User: The target is phosphoribosyl-AMP cyclohydrolase, possibly just one domain of it, and the binder is a 94-residue minibinder.
Target sequence: MDTATETPVAFQLKYDAAGLIPAICQDNATGDILMLGYMNSEAFARTLDSGTVWFFSRSRQELWNKGSTSGNYLYVVELVADCDRDALLVKVNPAGPTCHKGVRSCFHNPLHR
Starting binder, the first current lead: SEYAELIQKLRELAEKMINEVLGKQNLEKEQRIILKYLMRRFIYKMFKKYYKKYGPGNIEEFVEKYRKLYEGLFENMTPDEVIEFFEKALKEMQ

Here is the predicted structure of the unmutated complex.
């Protein structure tokens, strides 16, 4: 069972049963958490290739390039796997507001009754 | 800001340069994707150091310096060796 998992190019990510890995996007300059999305293996590959964040939309069952319509891309600085390699931290430079209606972070709705 | 504008220009010039360098190489798809990521990370880290020392400077000349560096690596190493070079260099710059 040796192989590519031990080469410098092997990332050994653990995708869930649906073929997805959660990806948290963090503003590299401020440390702020901007959003969470999911990547399948193709979204991950496109993210590395383009240097912009690609997700897989669970609701639409399709690849999605964050910012392609608005211009508010998330430019990749670094990808970091967690200790179990089943989640990603994506350090980014955002081109503009990450969330709808010009909001910087999608985490802007405090819980209350 | 002035730095944000420089980073946008760096992104445009570096992407073009990296695609041109890699386009001359016989690479597998995964090698190309990994190299684009690593080379992008490397030149951005180096630009951050450059900017601290020289300010805006001449960004076109900066990018051409790294084109020559990258071309030299591929002249002397296999694609997998170049990947290992960048992984080691980036780790040491942590």
Every structure and every binding outcome discussed here is computed: sensible estimates from a structure prediction model, presumably, but not measurements.

User: Take R11Y/K36R/R41K first. In the binder, R11 on helix 1 lies against the target's Y75. On helix 2, K36 pairs with the target's D49 by charge and hydrogen-bonds to its backbone, while R41 pairs with E78. Does this variant hold on to the target more tightly?

Reply: Seemingly not; its predicted grip stays similar, so the starting design remains the current lead. Y11 still reaches Y75 and adds the backbone of S50, plus G51 and T52. R36 and K41 keep their partners' charge pairs. The likely reason is that lysine and arginine both carry a positive charge, so either can face D49 or E78. The binder also shifts a little on the target, and R32 loses its charge pair with D49.

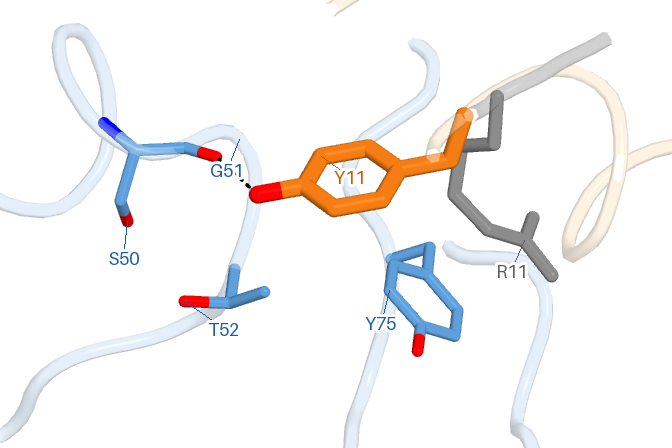
Close-up of R11Y with the target's S50, G51, T52 and Y75; the old side chain is gray, the new one orange and the target's residues blue. Throughout, dashed lines are the polar contacts of just the one model drawn; some don't hold up in repeat predictions, and the text doesn't count them.

User: Next is I33A. I33 sits on helix 2 of the binder, against L48 and D49 at the end of a target helix. How does the variant fare compared with the current lead?

Reply: It fares far better, by prediction, and becomes the current lead. A33 still touches L48 and D49 despite its smaller size. Nearby, E30 now hydrogen-bonds to the target's T7, and Y37 reaches F11. Perhaps isoleucine is bulkier than this spot needs, and trimming it lets its neighbours settle in.

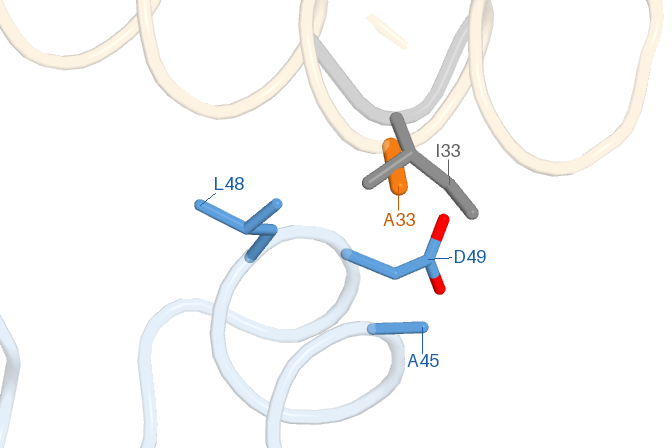
Close-up of I33A with the target's A45, L48 and D49.

User: Now R40H, also on helix 2. R40 hydrogen-bonds to the backbone of the target's L48 and D49 and rests on G51. Does binding get better or worse?

Reply: Worse, most likely, so the change is dropped. H40 keeps no lasting contact with the target, and K36 loses its charge pair with D49. Y37 and Y44 pick up new contacts, with V76, V77 and N28, but these don't appear to compensate. Histidine is shorter than arginine and usually uncharged, which probably costs it the hold on this helix end.

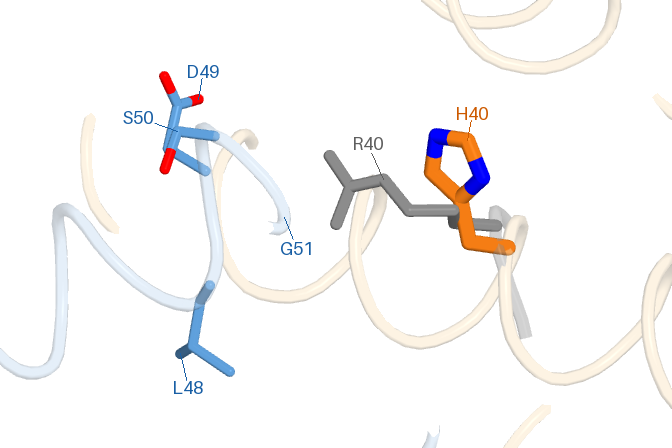
Close-up of R40H with the target's L48, D49, S50 and G51.

User: What about I34D? I34 is the greasy helix 2 residue that lies against the target's P8 and F11. Does the change leave binding unchanged?

Reply: No, predicted binding goes down sharply, and the current lead stays. The model can't place D34 reliably against the target at all. A plausible reason is that a charged aspartate is a poor match for proline and phenylalanine, which favour a water-shy partner.

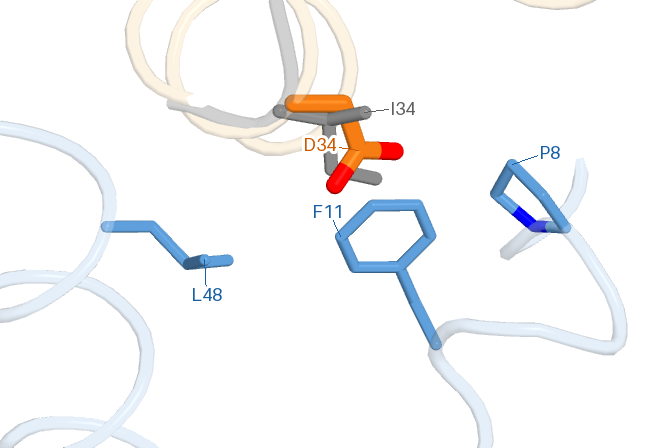
Close-up of I34D, laid onto the earlier design's pose, with the target's P8, F11 and L48.

User: I34V is much gentler: same position, still greasy, slightly smaller. Does it compromise recognition of the target?

Reply: Yes, recognition is expected to suffer, though less than with aspartate, and I34 is kept. V34 still touches F11 but no longer P8. E30 also loses T7, and L38 loses F11. Valine is one carbon shorter than isoleucine, so it probably fills this pocket less well.

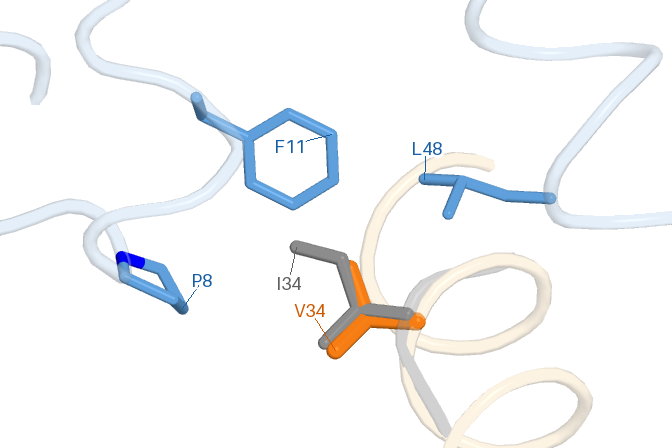
Close-up of I34V with the target's P8, F11 and L48.

User: Then E30T. E30 is the helix 2 residue that hydrogen-bonds to T7, in a loop near the start of the target. What does the change do to the strength of the complex?

Reply: Nothing notable, according to the model, and the current lead is unchanged. T30 is shorter and only grazes T7, so most of that contact is gone. Since the outcome hardly moves, the E30–T7 hydrogen bond seems to contribute little by itself.

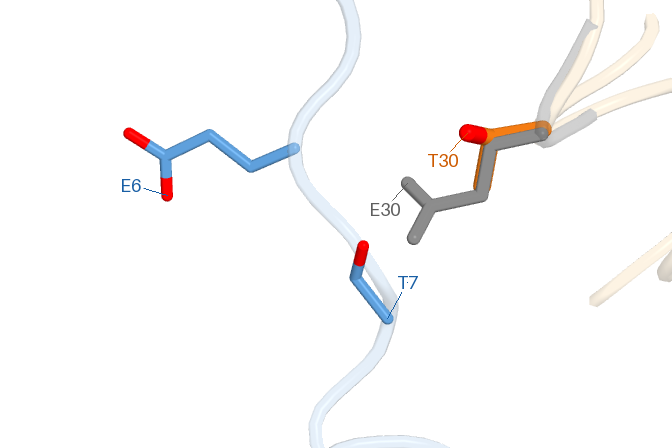
Close-up of E30T with the target's E6 and T7.

User: D80H moves to helix 4, where D80 has no lasting contact with the target. Does this variant hold on more tightly?

Reply: Seemingly not; the predicted grip stays about the same, and D80 is kept. H80 finds no lasting contact either. Swapping a negative residue for a mostly neutral one probably matters little where neither meets the target.

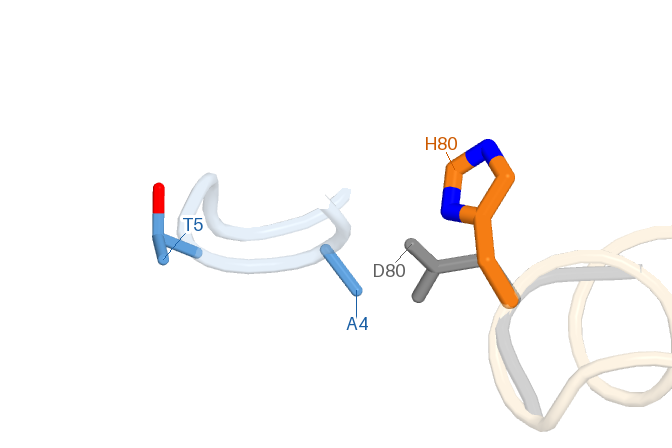
Close-up of D80H with the target's A4 and T5.

User: Now three changes together: A4M/I7F/E87M. A4 and I7, on helix 1, have no lasting contact with the target. E87, on helix 4, only brushes P8, A10 and F11. How does the variant fare against the current lead?

Reply: It fares better, the model suggests, and takes over as the current lead. M4 and F7 both now lie against the target's N93, M87 settles on P8, and Q8 gains Y75. The larger greasy side chains probably cover more of the target's surface, and M87 also removes a charge from beside greasy residues. Which of the three matters most can't be told from this variant.

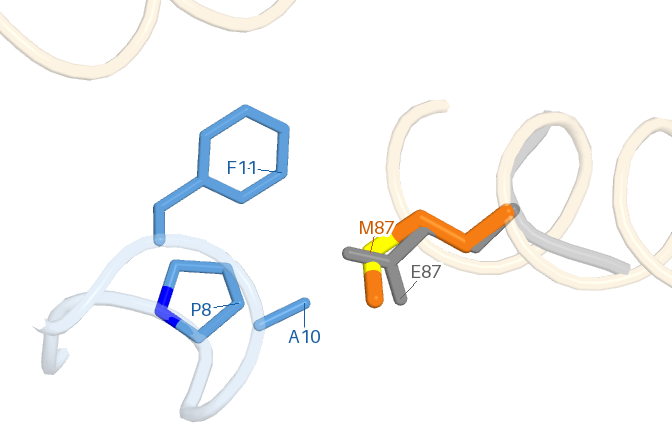
Close-up of E87M with the target's P8, A10 and F11.

User: Another trio: R11N/R32Q/L38F. In the current lead, R11 hydrogen-bonds to Y75 as well as lying against it, R32 has only slight contact with D49, and L38 on helix 2 touches F11. Does binding get better or worse?

Reply: Worse, most likely, so none of these changes is carried forward. N11 still touches Y75 but loses the hydrogen bond, Q32 still has only slight contact with D49, and F38 stays on F11. The shorter asparagine may explain part of the drop, but the changes aren't separated, so the blame can't be assigned.

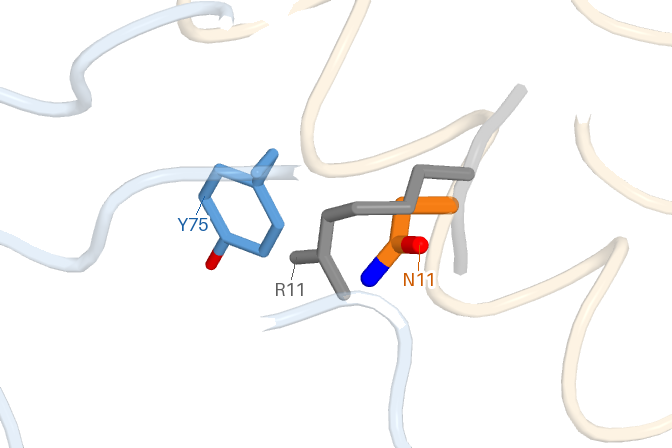
Close-up of R11N with the target's Y75.

User: M87F goes back to helix 4, where M87 lies against P8. Does it leave binding unchanged?

Reply: Yes, more or less unchanged in the prediction, and M87 stays in the current lead. F87 touches P8 and adds A10 and F11, yet the extra contacts bring no visible gain. The contacts don't explain why; they suggest only that either large, greasy side chain is acceptable here.

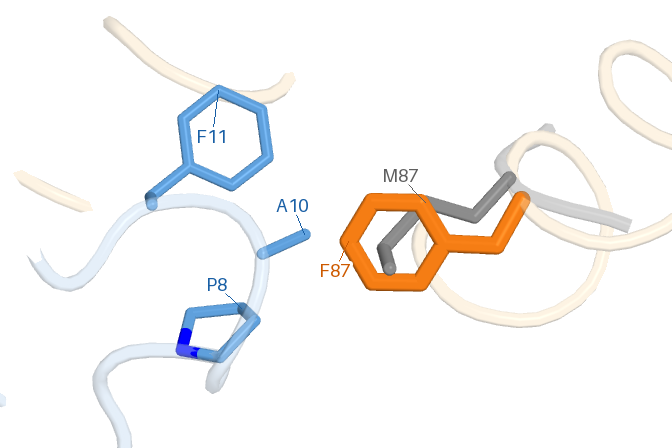
Close-up of M87F with the target's P8, A10 and F11.

User: I34F returns to the residue that touches P8 and F11, this time with something bigger. Does it compromise recognition?

Reply: Yes, recognition is predicted to be poorer, and I34 stays. F34 keeps P8 but loses F11, while E30 again loses T7 and L38 loses F11. Phenylalanine is greasy enough, so its larger, flat ring is the likelier problem. With valine also worse, isoleucine's size appears to suit the site.

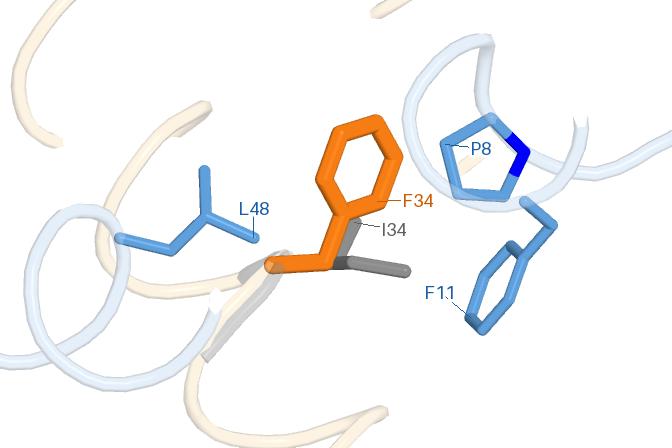
Close-up of I34F with the target's P8, F11 and L48.

User: R40E reverses the charge at the residue that hydrogen-bonds to the backbone of L48 and D49 and rests on G51. What does that do to the strength of the complex?

Reply: It weakens it greatly, by the model's estimate, and R40 is kept. E40 has only a slight brush with G51 left. Glutamate is negative, and so is nearby D49, so repulsion probably adds to the lost hydrogen bonds. That would fit with this change faring worse than histidine did.

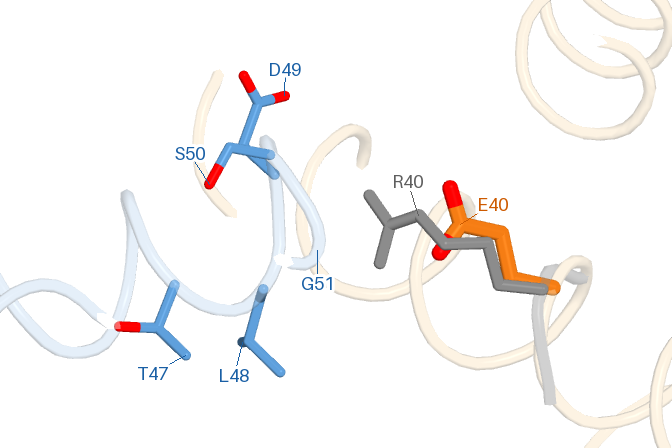
Close-up of R40E with the target's T47, L48, D49, S50 and G51.

User: Next, R11P/I34T/R40S. That alters R11 at Y75, I34 at P8 and F11, and R40 at L48, D49 and G51 all at once. Does the variant hold on more tightly?

Reply: Seemingly not; its grip is predicted to loosen severely, and the current lead stands. P11 moves to S50, T34 keeps only F11, and S40 has no lasting contact. The binder shifts, with M4 and F7 finding new neighbours in Y75, A95 and V77, while E30 loses T7 and Y37 loses F11. Small serine can't replace arginine's long, charged side chain, which is probably part of the cause, but the three effects can't be separated.

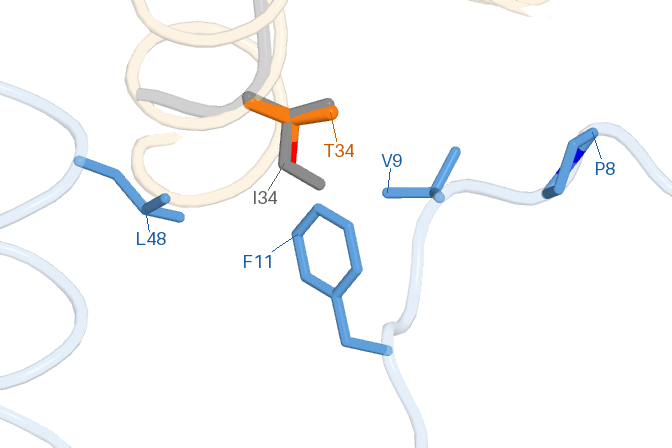
Close-up of I34T with the target's P8, V9, F11 and L48.

User: K29Y/A33Q/Y37H stays on helix 2. K29 pairs with the target's E42 by charge, and A33 lies against D49. Y37 touches F11, L48, E78 and L79, and hydrogen-bonds to L79's backbone. How does this one fare?

Reply: Far worse, in the model's view, and nothing is carried forward. None of the three new residues can be placed reliably against the target. K29Y gives up a positive charge facing E42, and Y37H replaces a large aromatic residue with a smaller, more polar one. Either could contribute, as could the bulkier Q33; the variant doesn't say which.

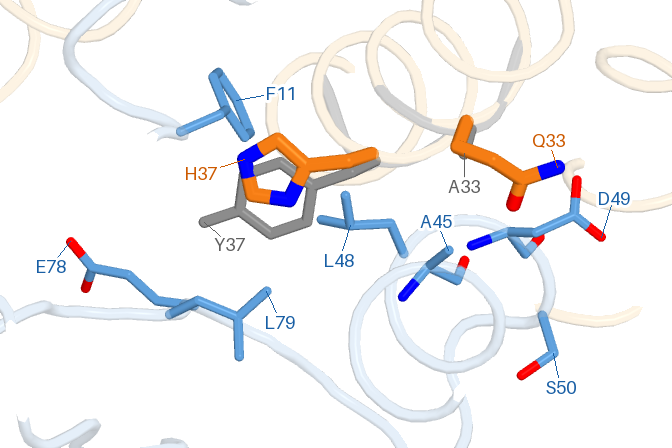
Close-up of Y37H and A33Q, laid onto the earlier design's pose, with the target's F11, A45, L48, D49, S50, E78 and L79.

User: K29R/K36G/R40E keeps the charge at 29, facing E42. It removes K36's side chain, which holds D49, and reverses the charge at R40. Is binding better or worse?

Reply: Worse, most likely, and by a wide margin, so the current lead remains. R29 still pairs with E42, though it also comes near the target's like-charged R46. G36 and E40 keep no lasting contact, and Q8 loses Y75. R40E is already very damaging alone, so it probably accounts for much of this; the share due to K36G stays unknown.

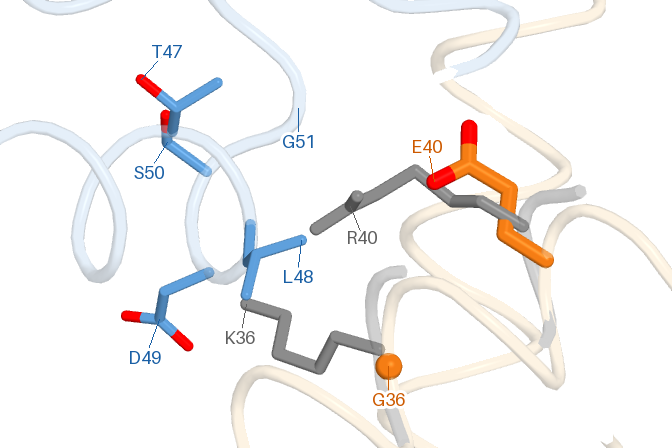
Close-up of R40E and K36G with the target's T47, L48, D49, S50 and G51.

User: And Q8N/K36D/L38A? Q8 touches Y75, K36 holds D49 by charge and hydrogen bond, and L38 touches F11. Does binding stay unchanged?

Reply: No, predicted binding goes down steeply, and the changes are rejected. The model places none of the three new residues with any confidence. K36D sets a negative charge towards negative D49, a likely source of trouble, but the smaller N8 and A38 may add to it.

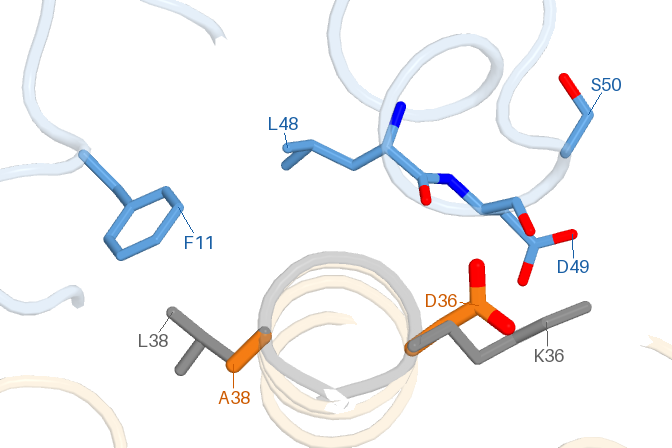
Close-up of K36D and L38A, laid onto the earlier design's pose, with the target's F11, L48, D49 and S50.

User: Which design ends up best overall?

Reply: The one with I33A and A4M/I7F/E87M added to the starting sequence. It is predicted to bind far better than the start.
Final binder: SEYMELFQKLRELAEKMINEVLGKQNLEKEQRAILKYLMRRFIYKMFKKYYKKYGPGNIEEFVEKYRKLYEGLFENMTPDEVIEFFMKALKEMQ

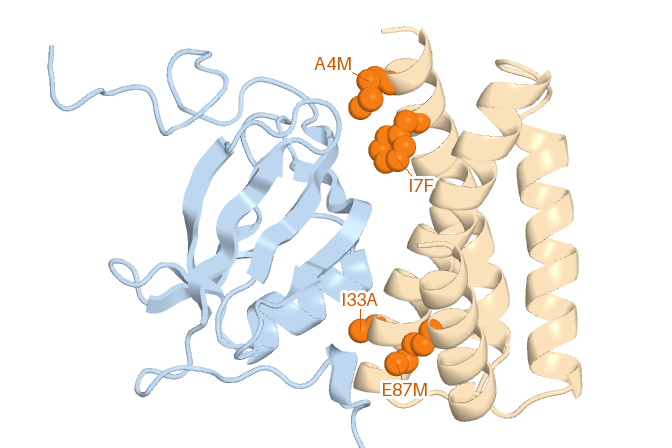
The whole final complex, with the target in pale blue, the binder in pale orange and the side chains that differ from the start as orange spheres.

User: So what does this target want from a binder?

Reply: The predictions favor a helix 2 that carries most of the interface. Position 40 wants arginine, reaching the backbone at L48 and D49: histidine and glutamate each do worse alone. Position 34 wants isoleucine, against P8 and F11: valine is too small, phenylalanine too large and aspartate too polar. Position 33 favors a small residue, with alanine far ahead of isoleucine.

Other preferences are less certain, because the changes came in groups. Position 36 appears to want a positive charge facing D49, and lysine and arginine both seem to serve. Positive residues also suit 29, facing E42, and 41, facing E78. Y37 is best kept for its broad contacts, and L38 for its place on F11. On helix 1, R11 tolerates tyrosine in one group, while asparagine and proline appear only in groups that do worse.

Around the edge, large greasy residues at 4, 7 and 87 look helpful as a set, and 87 accepts methionine or phenylalanine. Positions 30 and 80 seem forgiving. Above all, the predictions favor avoiding negative charge near D49 and polar or ill-sized side chains against P8 and F11.